# Mutations in a helical minibinder against an Emiliania huxleyi redoxin

The site on this redoxin domain-containing protein from Emiliania huxleyi posed a problem of mixed chemistry. A short helix offered aromatic and aliphatic side chains among charged ones, while the neighbouring loops offered prolines, polar groups and exposed backbone. A binder had to cover the nonpolar surface while compensating any polar atoms it shielded from water.

Target sequence: MLGSLFPDAEHVFVKDDLASFPARVPSVRELHLSGKRVVVLSLPGGCTWTKNALAAQLAGYRSADADGSLSAAAVDAVLVICVNDGYVLDAWKRASGLAGARAFTFVADPFGTLTAALGLSLEEPDPELGPNRGKRAALFVADGVVRLREVSEAEGDPTGDEDHANSDAPQMLESIRTLGTT

Starting binder, 73 residues: SMREGLKEAREYLEKKGFSAEAVARLLLALDSYLRWKLQGKDEDAERILEKAKISPEVAEAFREIGKRVVEES

Folding the sequences together gives this model.
Amino acid sequence: MLGSLFPDAEHVFVKDDLASFPARVPSVRELHLSGKRVVVLSLPGGCTWTKNALAAQLAGYRSADADGSLSAAAVDAVLVICVNDGYVLDAWKRASGLAGARAFTFVADPFGTLTAALGLSLEEPDPELGPNRGKRAALFVADGVVRLREVSEAEGDPTGDEDHANSDAPQMLESIRTLGTT
Amino acid sequence: SMREGLKEAREYLEKKGFSAEAVARLLLALDSYLRWKLQGKDEDAERILEKAKISPEVAEAFREIGKRVVEES
């Protein structure tokens, strides 16, 4: 995966603005990653305020955007991928206060095909979210090439609920800074 | 389809005056419910609705959506 092109997958949907419906996107790589430096987040599910730390983790990336830390690391955008229908992610974006945050794009992967192509499928159903969900992870993708891949998981904690520091904004941005000398 | 069911549910919830946060929470619950229903896991699906702490009216609306989604699959 590291050093490889970010994969394309069937049945991926993106909503560019509040007035449009989520539209099928044939290539996230070409439309959202090409020519850019992007942090791609895989989250176990959207809209869950009860699953440990998901709101806090996304808020960390929002704070890094607001205080200039993303820009200082030359990160152009954050993509958020969940195995949820586009209507769920649209509702989440509206409710989260990210409606005007142009640096953030929500990517619906309702069948988990992109998640599977990334090697991020959960093997067991999540008790709260149900079957066919994705792992918690952060990727750094530069011009469509995967440069960093951090999966937050441990034995007995497949979604990294107890420890997700490696996919949080502080550690990702530090790792990106270390790469940025190349 | 699941997508049509979720669209129907969003319209229903908004019409009833639910807040944006409540709509998001309840659509996530319905997404999970439908995924279990499509696997024939009725008890797991019902457990999702019970945990969602929703009114009997909303729960029944969600069950009717689930029935149609399963029948169409």
């Amino acid at each position: 995966m590291l050093g490889s092109l970010f994969p394309d997958a069937e049945h991926v949907f993106v909503k560019d603005d509040l007035a449009s419906f989520p539209a099928r996107v044939p290539s996230v790589r070409e439309l959202h990653l090409s020519g850019k430096r992007v942090v791609v987040l895989s989250l176990p599910g959207g809209c869950t305020w009860t699953k440990n730390a998901l709101a806090a983790q996304l808020a960390g990336y929002r704070s890094a955007d607001a205080d200039g830390s993303l820009s200082a690391a030359a990160v152009d955008a954050v993509l958020v991928i969940c195995v949820n229908d586009g209507y769920v992610l649209d509702a989440w974006k509206r409710a989260s206060g990210l409606a005007g945050a142009r640096a953030f794009t929500f990517v619906a992967d309702p069948f988990g095909t992109l998640t599977a192509a990334l090697g991020l499928s959960l093997e067991e159903p999540d008790p709260e979210l149900g079957p066919n969900r994705g792992k918690r992870a952060a990727l750094f993708v530069a011009d469509g090439v995967v440069r960093l891949r951090e999966v937050s998981e441990a034995e007995g904690d497949p979604t990294g609920d107890e420890d997700h520091a490696n996919s949080d904004a502080p550690q990702m941005l530090e790792s990106i800074r270390t790469l940025g000398t190349t | 389809s699941m997508r049509e069911g979720l669209k129907e549910a969003r319209e229903y919830l908004e019409k009833k005056g639910f807040s944006a946060e409540a709509v998001a929470r309840l659509l996530l619950a319905l997404d999970s419910y439908l995924r279990w229903k499509l696997q024939g896991k009725d008890e797991d699906a019902e457990r999702i609705l019970e945990k969602a702490k929703i009114s009997p009216e909303v729960a029944e609306a969600f069950r009717e959506i689930g029935k149609r989604v399963v029948e169409e699959s």

All structures and all shifts in binding described here came from computation, and no experiment checked them. In the starting model, binder helix 1 lay against the target around Y87, while helix 2 ran across target V88 toward the loop bearing P131. Each variant carried one mutation, made on the best design so far.

Variant 1. R35Y replaced a helix 2 arginine that rested on target V83 and P131 and hydrogen-bonded to the P110 backbone, despite the nearby positive charge of target R133. The variant was predicted to bind far worse than the start and could not be placed reliably. Tyrosine removed the potential repulsion, but its rigid ring probably could not reproduce arginine's reach to the backbone.

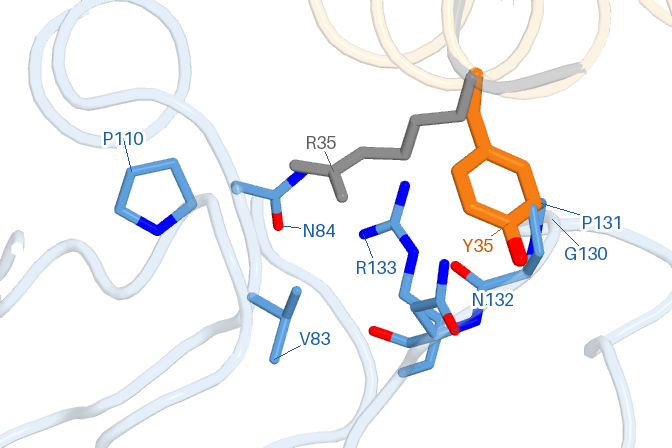
R35Y overlaid on the earlier pose near target V83, P110, P131 and R133, with the old side chain gray, the new one orange and target residues blue. Each close-up shows one of several predicted models, with close polar atoms joined by dashes; the text goes by what most predictions agree on, which may be fewer bonds.

Variant 2. R35F exchanged the same arginine, and its bond to target P110, for a purely nonpolar ring. It scored far below the start, again with no dependable binding geometry. Phenylalanine has no side-chain hydrogen-bond donor, so the two results suggested that aromatic packing was no substitute for the polar contact.

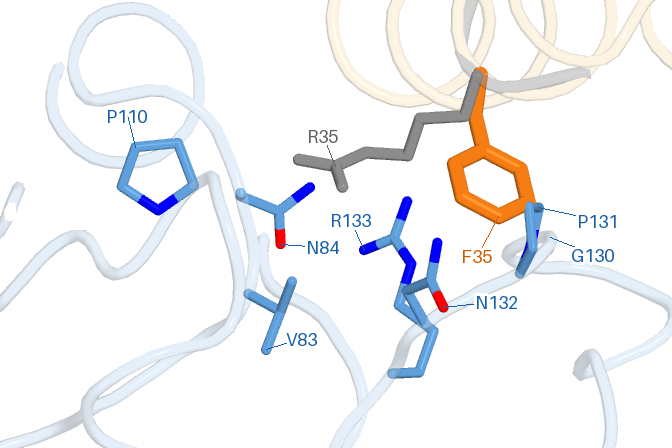
R35F laid onto the earlier pose beside target V83, P110, P131 and R133.

Variant 3. L27V shortened a helix 2 leucine that only grazed target Y87, V88 and A91. Predicted binding was worse. Valine packed against V88 and binder R10 gained A91, but R10 lost target Y87, binder A20 lost A95, and binder L28 lost L129. The smaller, beta-branched residue may have changed how both helices sat.

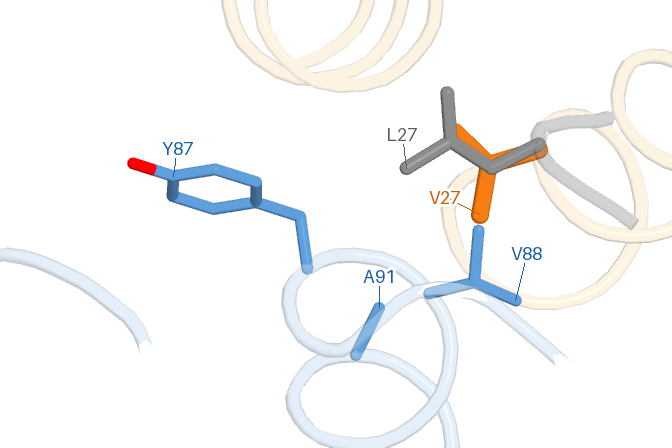
L27V with target Y87, V88 and A91.

Variant 4. K7M removed the charge from a helix 1 lysine lying against target Y87. The variant scored about level with the start and was not kept. Methionine preserved the contact, although binder A20 and L28 lost their packing with target A95 and C47, respectively. Y87 apparently accepted either side chain's hydrocarbon portion.

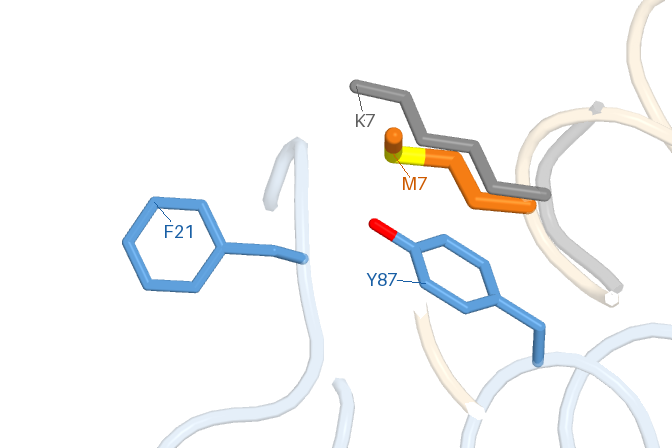
K7M with target F21 and Y87.

Variant 5. W36Q put a polar amide in place of the helix 2 tryptophan covering target P125, G130 and P131. It scored far below the start, and its position on the target was uncertain. Proline rings and glycine backbone make a good seat for a flat aromatic face, which glutamine presumably could not fill.

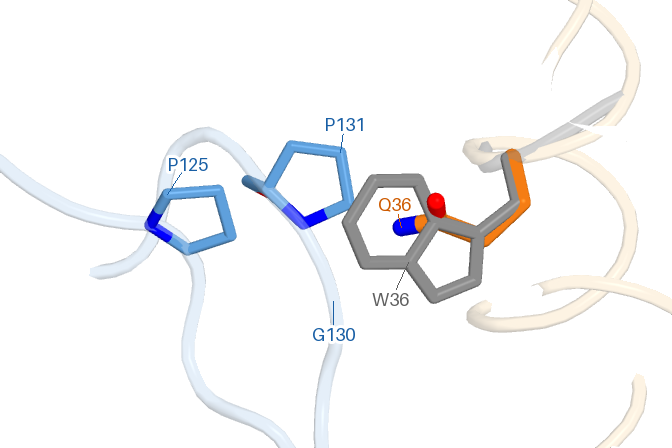
W36Q superimposed on the earlier pose at target P125, G130 and P131.

Variant 6. W36L offered that proline-rich patch a smaller hydrophobe in place of tryptophan. This too was predicted to bind far worse, without a trustworthy pose. Hydrophobicity alone seemed insufficient, and the breadth and shape of the indole probably mattered.

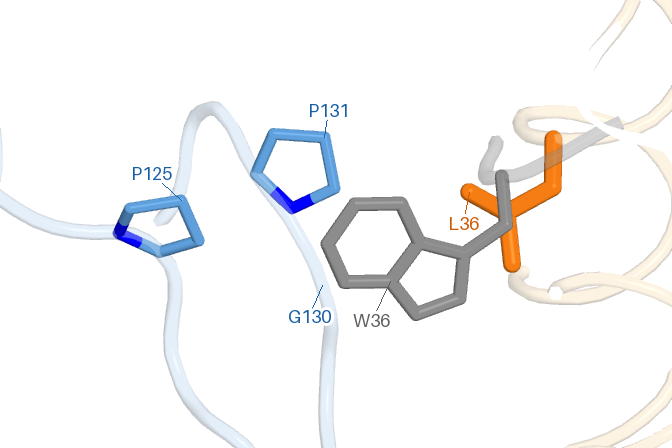
W36L with target P125, G130 and P131.

Variant 7. D31E lengthened a helix 2 aspartate that hydrogen-bonded to the target D85 backbone, touched V88 and formed a salt bridge with R133. The variant scored above the start and became the best design so far. Glutamate kept the D85 and V88 contacts and added packing and a hydrogen bond with target N84, though the salt bridge was absent from this model. The extra methylene likely let the carboxylate engage the loop more fully.

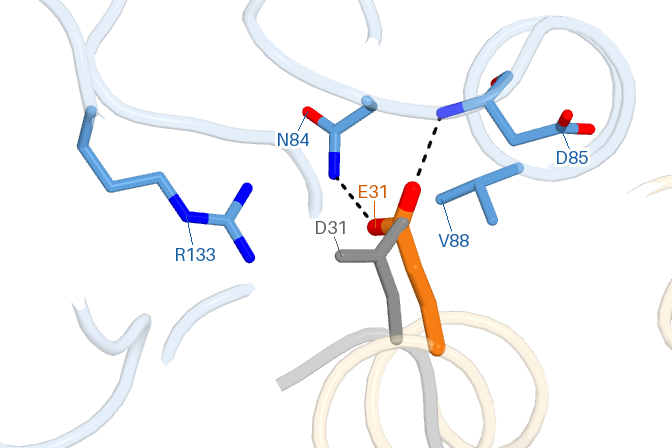
D31E with target N84, D85, V88 and R133.

Variant 8. R25I changed a helix 2 arginine that had no persistent contact with the target. It was predicted to bind worse than the D31E design. Isoleucine made no lasting contact either, while binder R3 traded packing on target F13 for D85. These contacts did not explain the decline.

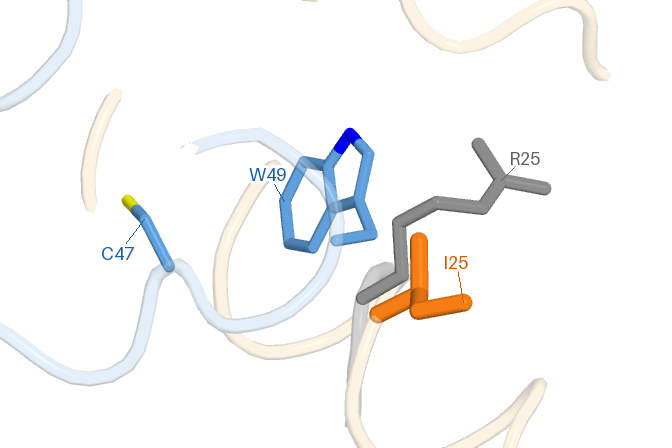
R25I with target C47 and W49.

Variant 9. E31M replaced the new glutamate, which engaged target N84, D85 and V88, with an uncharged chain of similar length. The result fell far below the best design so far, and no convincing complex emerged. Length alone thus seemed an unlikely explanation for glutamate's advantage; the carboxylate's hydrogen bonds were probably needed too.

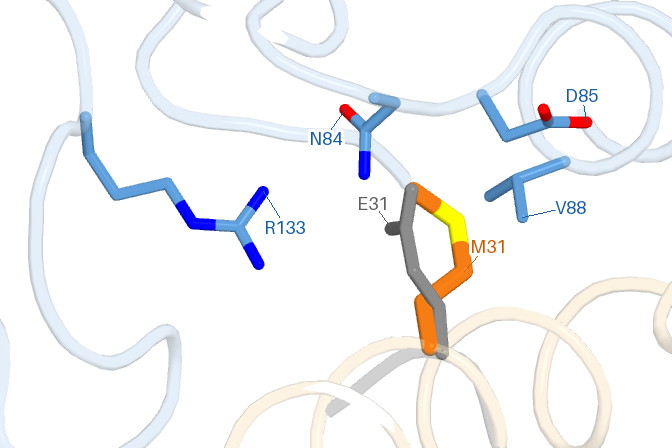
E31M overlaid on the earlier pose near target N84, D85, V88 and R133.

Variant 10. R35F was tried again, now alongside E31, where the arginine still bonded to the target P110 backbone near R133. Predicted binding was again far worse, with no reliable placement. The change at binder position 31 apparently did not make that arginine dispensable.

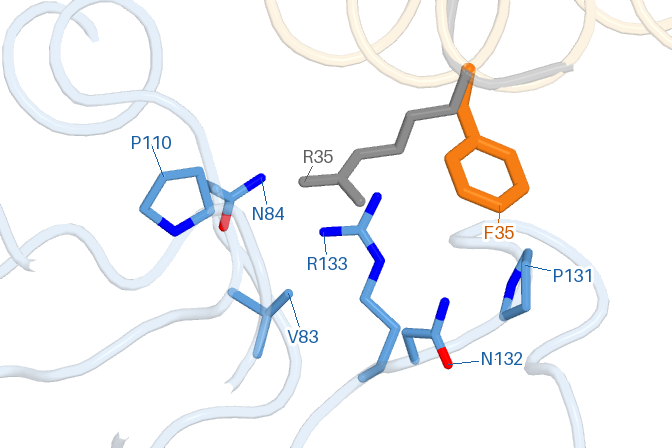
R35F laid onto the earlier design's pose among target V83, P110, P131 and R133.

Variant 11. E21G removed a helix 2 side chain that just brushed target A95. The variant scored below the D31E design. Glycine had the same marginal contact, so the interface offered no clear reason. Its backbone flexibility may have destabilized the helix.

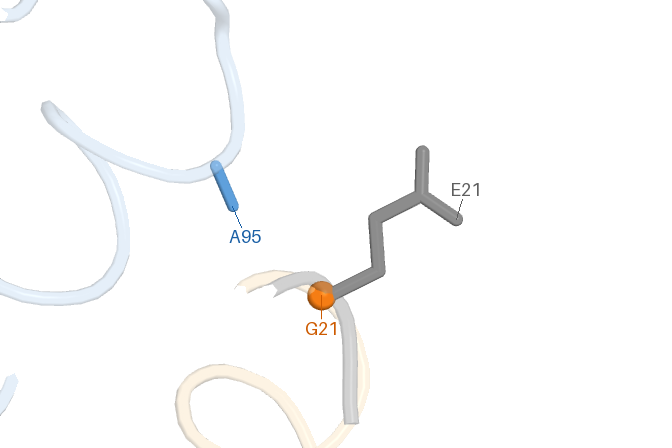
E21G with target A95.

Variant 12. L28Q introduced an amide where a helix 2 leucine sat against target G46, C47, T48 and V88. It was predicted to bind better and was carried forward with E31. Glutamine hydrogen-bonded to target N84, R133 and the G46 backbone while packing against V88 and L129. Elsewhere, binder R3 picked up target F21, binder A24 reached C47, and binder S32 bonded to the E128 backbone. Leucine had probably been covering polar groups that glutamine could satisfy.

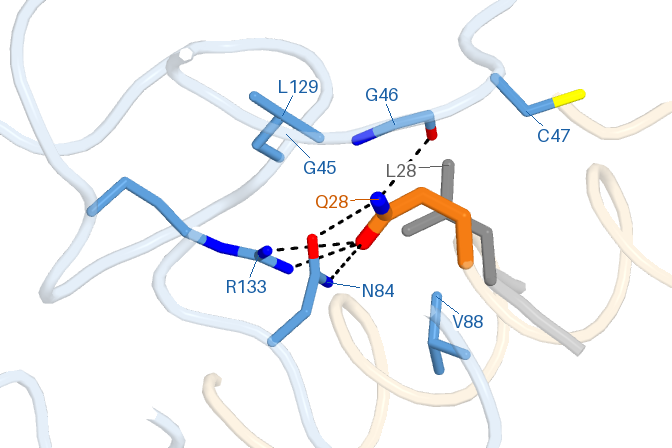
L28Q with target G46, C47, N84, V88, L129 and R133.

Variant 13. R3H replaced a helix 1 arginine that lay across target F21, D85 and Y87. This variant scored above the double mutant and became the best design so far. Histidine retained all three contacts and added a hydrogen bond to D85. Its compact ring plausibly suited the aromatic neighbours while holding a donor in position.

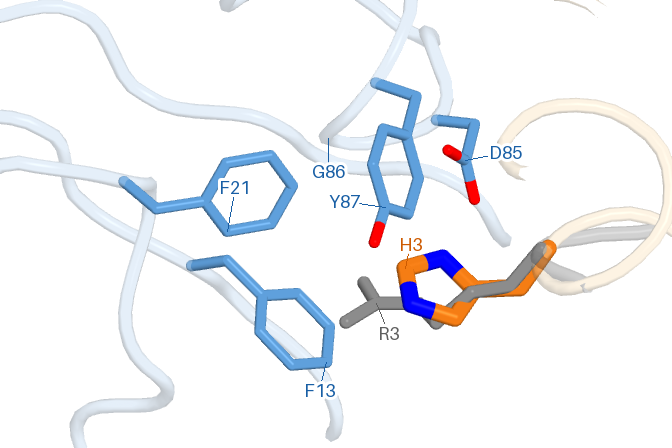
R3H with target F13, F21, D85 and Y87.

Variant 14. R35K kept the positive charge of the arginine that bonded to the target P110 backbone and touched P131. Predicted binding was essentially unchanged, and arginine stayed. Lysine bonded instead to the backbone of target P131 and N132 and packed against P131 and the like-charged R133. Binder Q28 lost its bond to R133, and binder E31 its packing on D85. Unlike the aromatics, a flexible cationic donor seemed able to find alternative backbone partners.

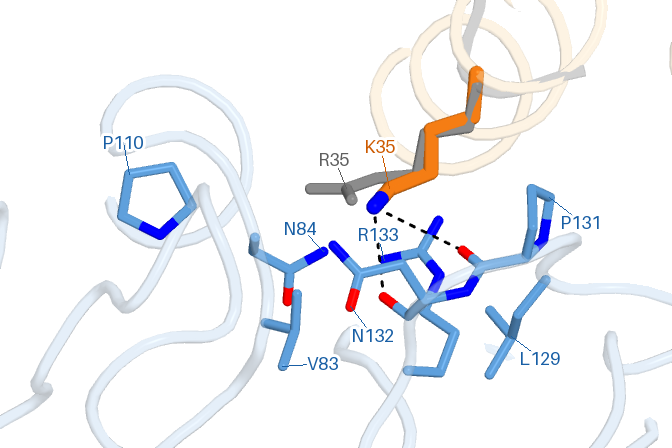
R35K with target P110, P131, N132 and R133.

Variant 15. R10A truncated a helix 1 arginine that leaned on target Y87 and formed a salt bridge with D90, close to positively charged R94. It scored on a par with the best design so far and was not adopted. Alanine scarcely reached Y87. Binder R35 and A52 gained packing on target R133 and W49, respectively, while binder E31 lost its packing on D85. The salt bridge may have contributed little once repulsion from R94 was counted.

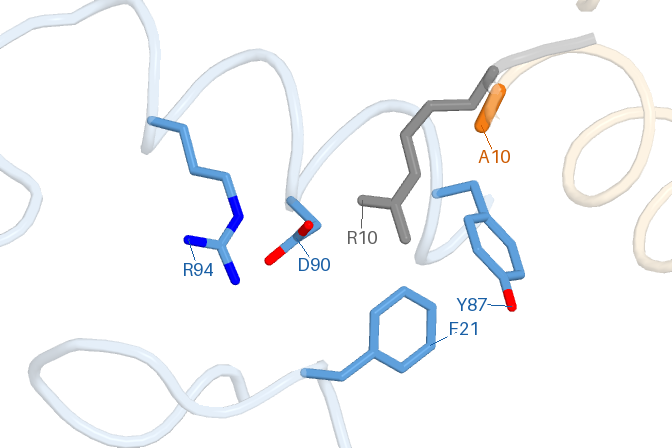
R10A with target F21, Y87, D90 and R94.

The best design overall was variant 13, combining R3H, L28Q and D31E. It was predicted to bind far better than the start, with a confidently modelled interface.

Final sequence: SMHEGLKEAREYLEKKGFSAEAVARLLQALESYLRWKLQGKDEDAERILEKAKISPEVAEAFREIGKRVVEES

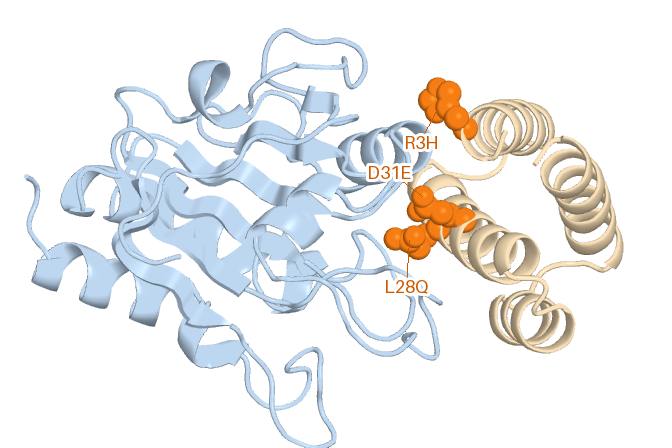
The final complex, with the target pale blue, the binder pale orange and the side chains changed by R3H, L28Q and D31E as orange spheres.

The predictions favored a polar centre on binder helix 2, with glutamine at 28 and glutamate at 31. In the final model both hydrogen-bonded to target N84 and engaged R133, E31 through a salt bridge. Beside them, the target loops preferred a long, cationic hydrogen-bond donor at binder position 35 and tryptophan's broad face at 36. On helix 1, histidine at 3 combined packing with a bond to target D85, whereas positions 7 and 10 tolerated losing their charge.

The predictions most strongly disfavored aromatics at 35, smaller residues at 36 and a nonpolar replacement at 31. They also argued against glycine at 21, isoleucine at 25 and valine at 27, so even binder positions with little target contact could not be changed freely.